The target was a DJ-1/PfpI family protein from Oscillospiraceae.

Target sequence: MKVLLFLAQGFETMEASVFVDIMGWAGVDAVTCALRKTVTSTFGVSVNAELLLDDVCIDDYDALAIPGGFEEYSFYEDAFSEQAVKLINDFNARAR

Starting minibinder sequence: SRRRPGEKLILNLDFHHLPHDEMVREFRRDLLRAVRELYADSDDEERRRRAEDRADEVMDAIAAMN

This is the structural model for those sequences.
Amino acid sequence: MKVLLFLAQGFETMEASVFVDIMGWAGVDAVTCALRKTVTSTFGVSVNAELLLDDVCIDDYDALAIPGGFEEYSFYEDAFSEQAVKLINDFNARAR
Amino acid sequence: SRRRPGEKLILNLDFHHLPHDEMVREFRRDLLRAVRELYADSDDEERRRRAEDRADEVMDAIAAMN
């Protein structure tokens, strides 16, 4: 089982980290993706994403998880990017 | 409704704008939903149960921080 975790710039640190912790306990592979290799959470935690959005194959994943974030850290530029909207729409086409 | 083969799950983990009690309630619900739906076709009840227990444990700790 694999979950895709989309990390937009300025993502909320607790929302992402708690989710990853629970997926780890569930034995679910949580794969991070982003618009660029390195993104910074709220309060300055730098994370290296495993995949760029353009390299994602959605059929490899059972779920898409999207932490919230803060516009003060340019969150909406990533979260509403053309690539992010396409990713979400592609998952939505196959979700309940 | 149970997840069908090929169906994708989408989780909006966007809770930081909610009052504390609501944030805890909504985040816990979504964590438990994620574990249960991902395990819908699995018979590994022990791992599912441990992950659910961990979710409750973490969210109880966050609830106590109010």

All structures and binding effects here are model predictions, and experiments might show something different.

## Trial 1: Leu9Ile

Leu9Ile, in the binder's strand, had a neutral predicted effect, so the starting design remained the template, the best design so far. Both residues made backbone hydrogen bonds with target Asp62 and Leu64 and rested against Ala63. Backbone pairing does not directly involve the side chain, and isoleucine offered a similar hydrophobic surface, which probably explains the tolerance.

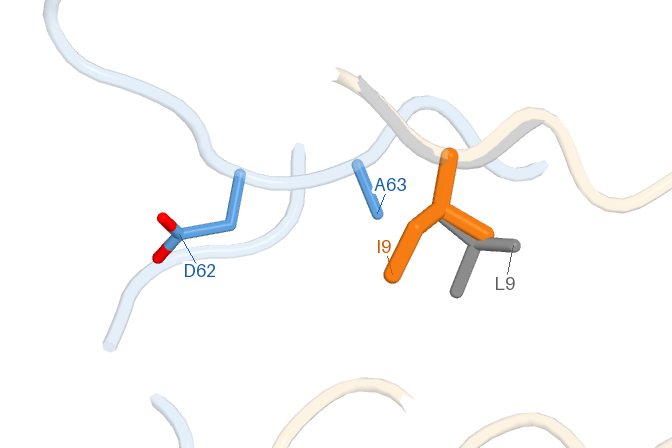
Leu9Ile near target Asp62 and Ala63, with the old side chain gray, the new one orange and target residues blue. Only one of the repeated predictions is pictured each time, with dashes for its possible hydrogen bonds; the discussion ignores those that don't recur across predictions.

## Trial 2: Arg4Tyr and Leu31Lys

The predicted effect of Arg4Tyr with Leu31Lys was strongly negative. Loop residue Arg4 had made no lasting target contact, whereas Leu31, in the binder's first helix, had nestled against target Phe19 and Ile22. The mutant could not be placed reliably. A charge on that hydrophobic patch was a plausible cause, though the two mutations were not tested separately.

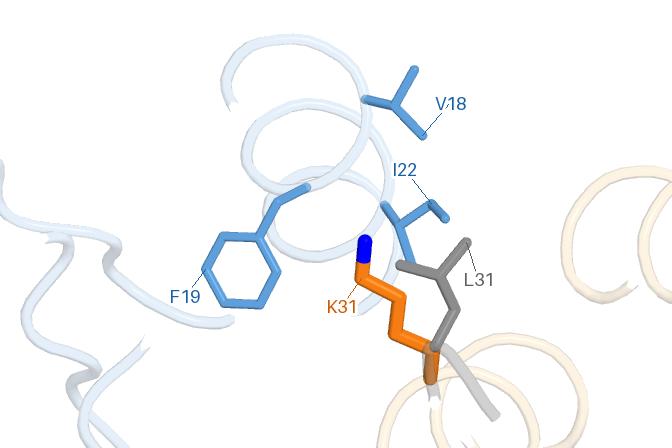
Leu31Lys beside target Val18, Phe19 and Ile22.

## Trial 3: Leu13Tyr

Leu13Tyr had a large negative predicted effect. In the loop after the binder's strand, Leu13 had touched target Phe19 and Ile66 while its backbone hydrogen-bonded to Ile66 and Gly68. With tyrosine, no trustworthy binding arrangement emerged. The site may have needed a compact, nonpolar side chain rather than a large ring with a hydroxyl group.

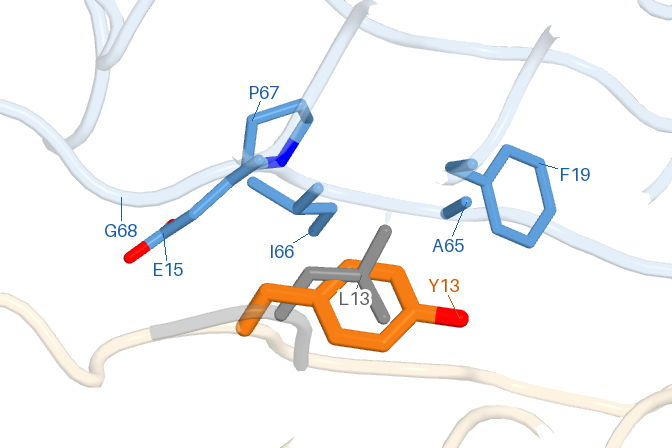
Leu13Tyr with target Phe19, Ile66, Gly68 and their neighbors.

## Trial 4: Leu9His and Val58Tyr

Together, Leu9His and Val58Tyr gave a strongly negative predicted effect. Binder Leu9 had lain against target Ala63, and Val58, in the second helix, against target Val18. Both aliphatic side chains became more polar rings, and the complex was left uncertain. Either could have spoiled a close hydrophobic fit.

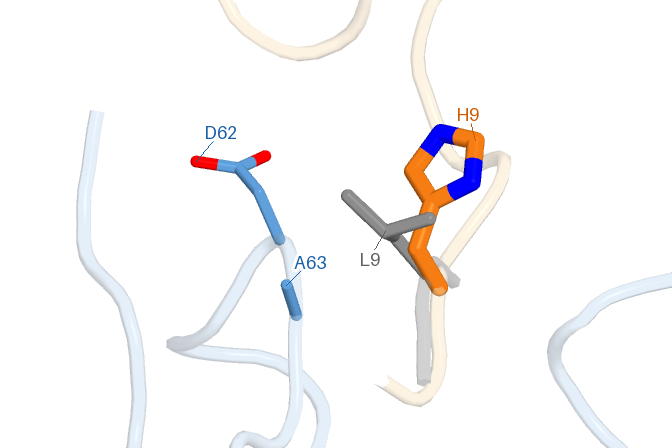
Leu9His next to target Asp62 and Ala63.

## Trial 5: Ala51Gly

For Ala51Gly, the predicted effect was positive, and this design became the template. Ala51, in the binder's second helix, had pressed against target Trp25 and Ala26; glycine only grazed those residues and Ile22. Binder Tyr39 gained contact with target Val28, while binder Arg47 lost contact with Ala26 and Gly27.

Glycine usually destabilizes a helix, but removing the methyl group may have let this one settle more comfortably against the target. The contacts alone did not establish that explanation.

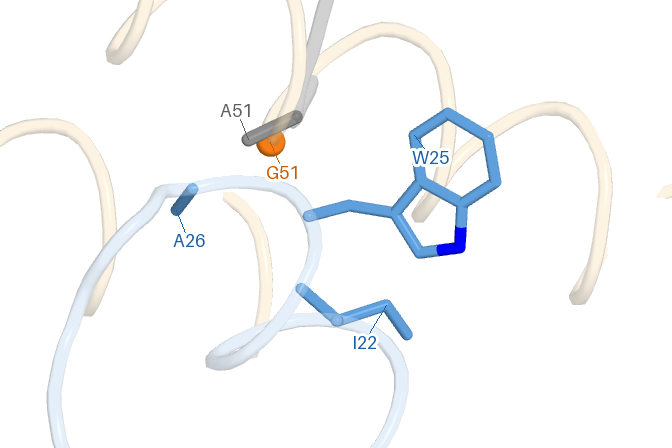
Ala51Gly facing target Ile22, Trp25 and Ala26.

## Trial 6: Arg33Tyr and Tyr39Phe

Arg33Tyr and Tyr39Phe, both in the first helix, were neutral in their combined predicted effect, and neither was kept. Position 33 stayed out of steady contact. Phe39 preserved the ring's contacts with target Met1, Ala26 and Val28 but, lacking a hydroxyl, lost the hydrogen bond to the Ala26 backbone. Binder Arg47 now bonded to that backbone, perhaps compensating.

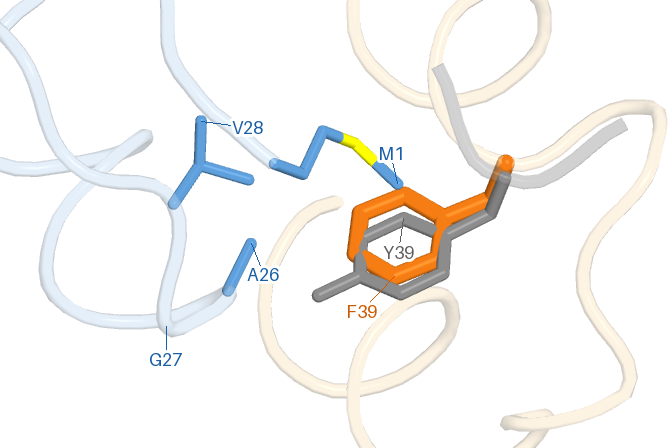
Tyr39Phe among target Met1, Ala26, Gly27 and Val28.

## Trial 7: Glu7Gln and Glu37Gln

A sharply negative predicted effect followed Glu7Gln with Glu37Gln. Binder Glu7, in the opening loop, had touched target Arg96, while Glu37, in the first helix, had no regular target partner. The pair removed two negative charges and left no dependable model of the complex. The old contacts did not explain so large a loss.

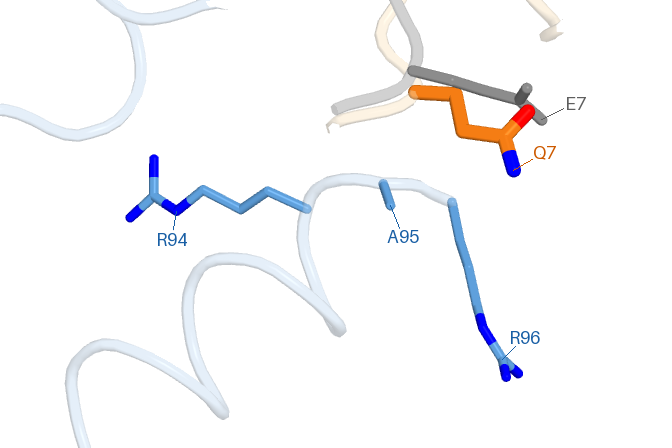
Glu7Gln near target Arg94, Ala95 and Arg96.

## Trial 8: Leu13Arg

The predicted effect of Leu13Arg was heavily negative. Arginine lost leucine's contacts with target Phe19 and Ile66 and its backbone bonds to Ile66 and Gly68, merely brushing Glu15 and Gly68. The binder shifted, and its Lys8 lost hydrogen bonds to target Ile58 and Tyr61. Together with the tyrosine result, this suggested a hydrophobic site ill suited to larger, more polar residues.

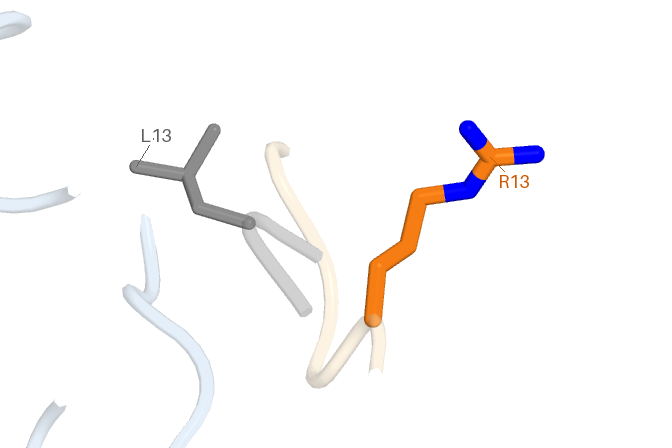
Leu13Arg, with the old binder laid onto the new pose and no target residue close enough to draw.

## Trial 9: Lys8Arg

Lys8Arg produced an essentially neutral predicted effect and was not adopted. Sitting just before the binder's strand, arginine retained lysine's hydrogen bonds to the backbone of target Ile58 and Tyr61 and its contacts with Phe91 and Arg94. It also reached Ala95, although the backbone pairing with Arg94 disappeared, as did that between binder Leu9 and target Asp62. Either long, positively charged side chain seemed able to reach the backbone carbonyls.

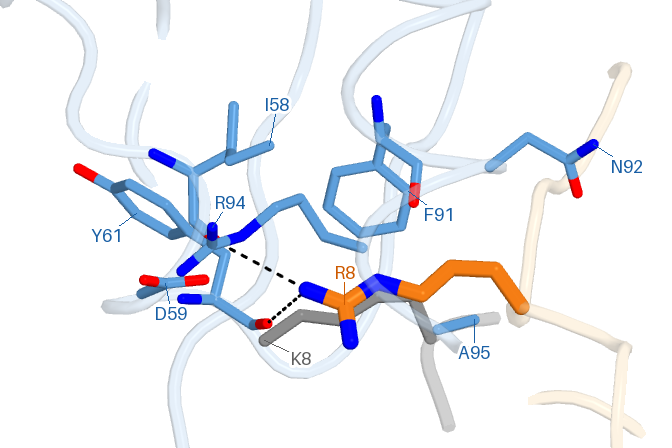
Lys8Arg with target Ile58, Tyr61, Phe91, Arg94 and Ala95.

## Trial 10: Arg33Pro

With Arg33Pro, the predicted effect was strongly negative. Neither residue made steady target contact, but binder Leu31 lost its contact with target Phe19. Proline lacks the amide hydrogen needed for helical hydrogen bonding, so it probably distorted the first helix. Tyrosine had been tolerated here in a double mutant, which pointed to the backbone rather than the loss of arginine.

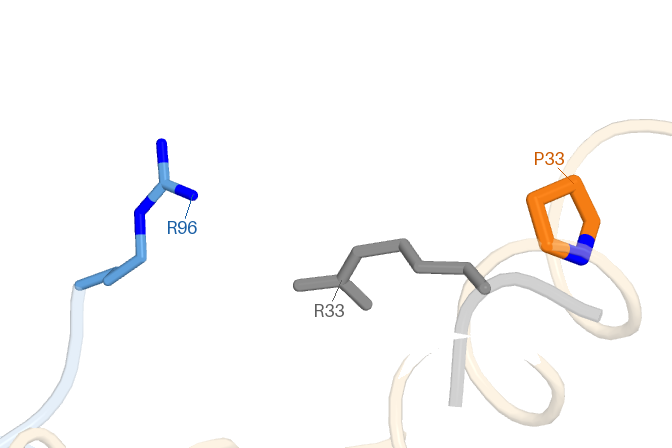
Arg33Pro, shown with target Arg96.

## Trial 11: Lys8His and Phe27Lys

Combining Lys8His and Phe27Lys had a large negative predicted effect. His8 kept only a contact with target Arg94, losing the hydrogen bonds to Ile58 and Tyr61, perhaps for lack of reach. In the binder's first helix, Phe27 had covered target Met14, Glu15 and Val18; lysine traded that coverage for a salt bridge with Glu15. Binder Leu13 and His16 also lost backbone hydrogen bonds to the target. The new ion pair evidently did not offset the combined losses.

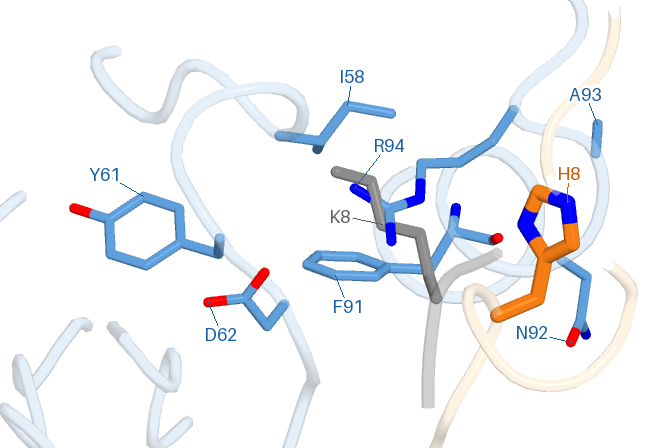
Lys8His near target Ile58, Tyr61, Phe91 and Arg94.

## Trial 12: Ile10Thr and Phe27Ile

Ile10Thr paired with Phe27Ile was also strongly negative in predicted effect. In the binder's strand, Ile10 had leaned on target Phe91, Asn92 and Ala95, whereas threonine made only a hydrogen bond to Asn92. Ile27 reached target Met14 but no longer Glu15 or Val18, and binder Leu13 lost its side-chain contact with Ile66. Both mutations reduced nonpolar surface, a likely cost that could not be assigned to either alone.

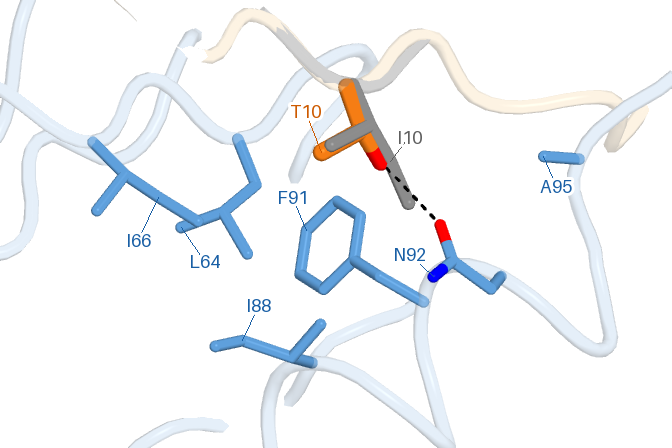
Ile10Thr beside target Phe91, Asn92 and Ala95.

## Trial 13: Leu11Met and Gly51Asn

The predicted effect of Leu11Met plus Gly51Asn was very negative. Met11 preserved the strand's contacts with target Phe19 and Ala65 and its backbone bonds to Leu64 and Ile66. Asn51 pressed against target Ala26, where glycine had left room. Despite some new contacts elsewhere, binder Tyr39 lost target Met1 and its hydrogen bond to Ala26, and binder Leu38 lost Val3. Crowding at position 51 would fit the earlier preference for glycine, but methionine may have contributed.

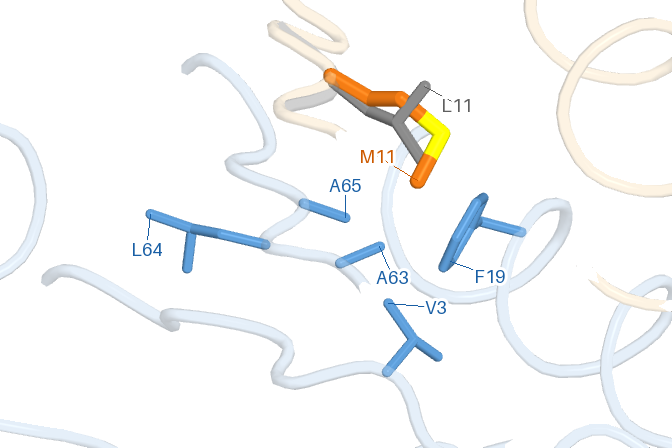
Leu11Met with target Phe19, Leu64 and Ala65.

## Trial 14: Arg2Tyr

Arg2Tyr had no appreciable predicted effect, and the template stood. Near the binder's N-terminus, arginine had only skimmed target Arg96, and tyrosine found no lasting partner. Binder Glu7 gained contact with target Ala95, while Lys8 lost its bond to target Ile58. The position appeared peripheral to the interface.

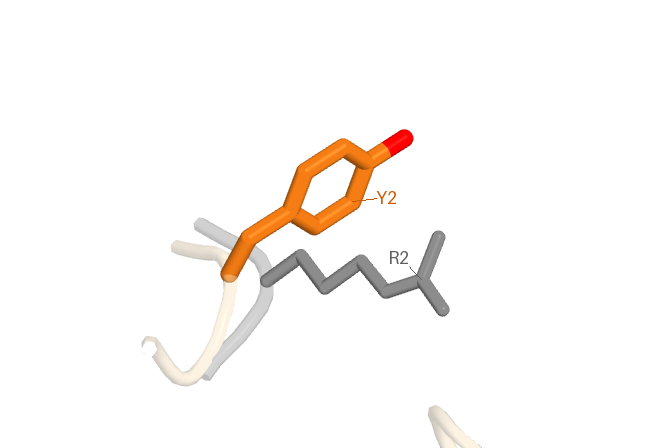
Arg2Tyr, with no target residue close enough to draw.

## Trial 15: Asn12Gln

For Asn12Gln, the predicted effect was neutral, leaving the template unchanged. Both amides, at the end of the binder's strand, made only glancing contact with target Ile66, so the extra length apparently found nothing useful. Binder Lys8 again lost its bond to target Ile58, suggesting that this bond alone was dispensable.

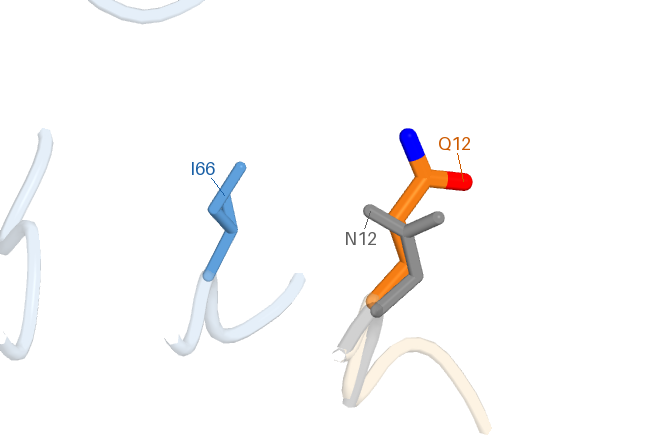
Asn12Gln next to target Ile66.

## Trial 16: Glu7Gln and Ile10Leu

Glu7Gln with Ile10Leu came out neutral in predicted effect, and the pair was not carried forward. Gln7 only brushed target Arg94, Ala95 and Arg96, loosening glutamate's contact with Arg96. Leu10, which branches farther from the backbone than isoleucine, touched target Leu64 instead of Phe91, Asn92 and Ala95. Glutamine at position 7 was thus tolerable in this combination, though opposing effects could have canceled.

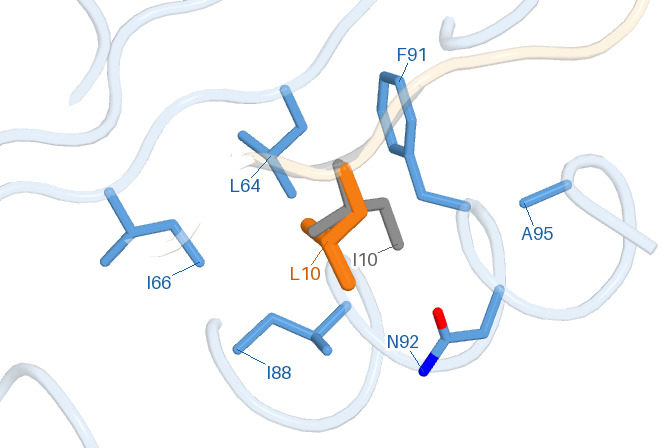
Ile10Leu among target Leu64, Phe91, Asn92 and Ala95.

## Trial 17: Leu9Ala

Leu9Ala had a negative predicted effect. Alanine maintained the strand's backbone bonds to target Asp62 and Leu64 but no longer reached Ala63. Since isoleucine had preserved that contact and been tolerated, the position seemed to need an aliphatic side chain of sufficient size as well as backbone pairing.

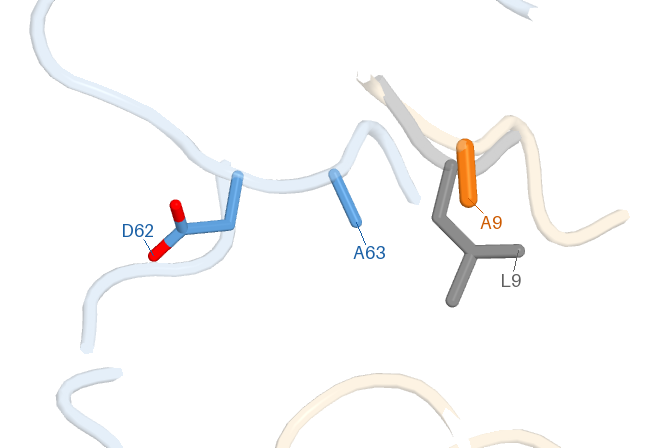
Leu9Ala beside target Asp62 and Ala63.

## Trial 18: Ile10Leu and Asp30Thr

The predicted effect of Ile10Leu with Asp30Thr was positive, making this design the template. Leu10 exchanged target Phe91 and Ala95 for Leu64, this time retaining Asn92. Position 30, in the first helix, had no steady target contact before or after. Binder Leu13 gained contacts with target Ala65 and Pro67 while losing its backbone bond to Gly68, and binder Val58 reached target Ile22. Closer hydrophobic packing may explain the gain, but neither mutation was tested alone.

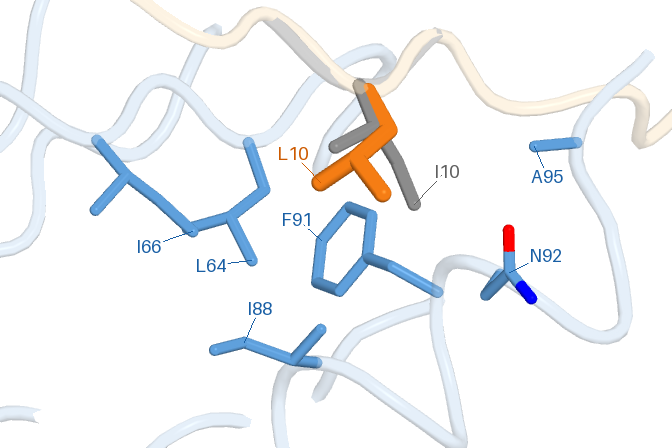
Ile10Leu with target Leu64, Phe91, Asn92 and Ala95.

## What this target wants

The best design overall carried Ile10Leu, Asp30Thr and Ala51Gly. Its interface was modelled with confidence, and its predicted effect relative to the start was strongly positive.

Final sequence: SRRRPGEKLLLNLDFHHLPHDEMVREFRRTLLRAVRELYADSDDEERRRRGEDRADEVMDAIAAMN

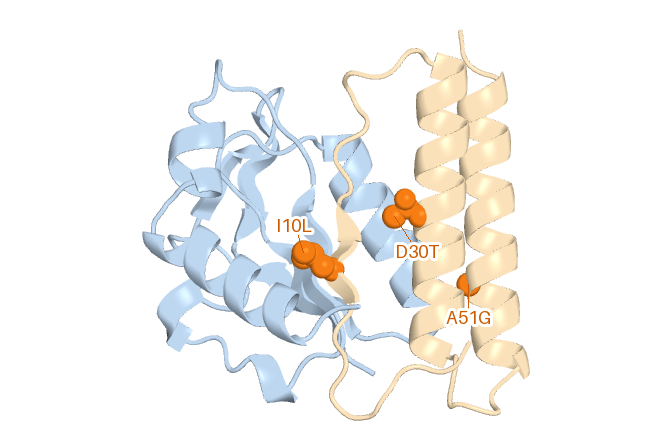
The final complex, with the target pale blue, the binder pale orange and side chains that differ from the start as orange spheres.

The predictions favored a binder whose positions 9, 11 and 13 paired through the backbone with target Asp62, Leu64 and Ile66. Leucine or isoleucine suited positions 9 and 10, and leucine suited 11 and 13. Position 8 accepted lysine or arginine, both able to reach the target's backbone. Binder His16, never varied, contacted target Glu12, Glu15 and Phe70.

On the helices, the predictions favored hydrophobic coverage: binder Phe27, Leu31 and Val58 over the target's Val18, Phe19 and Ile22 patch, and an aromatic ring at 39 against target Met1, Ala26 and Val28. Binder Arg54, also untested, formed a salt bridge with target Asp21. Glycine was preferred at position 51, opposite target Trp25 and Ala26.

The clearest things to avoid were large polar residues at 13, alanine at 9 and proline within the first helix. With less certainty, because the evidence came from paired mutations, the predictions also disfavored trading hydrophobic contact for a lone hydrogen bond or salt bridge.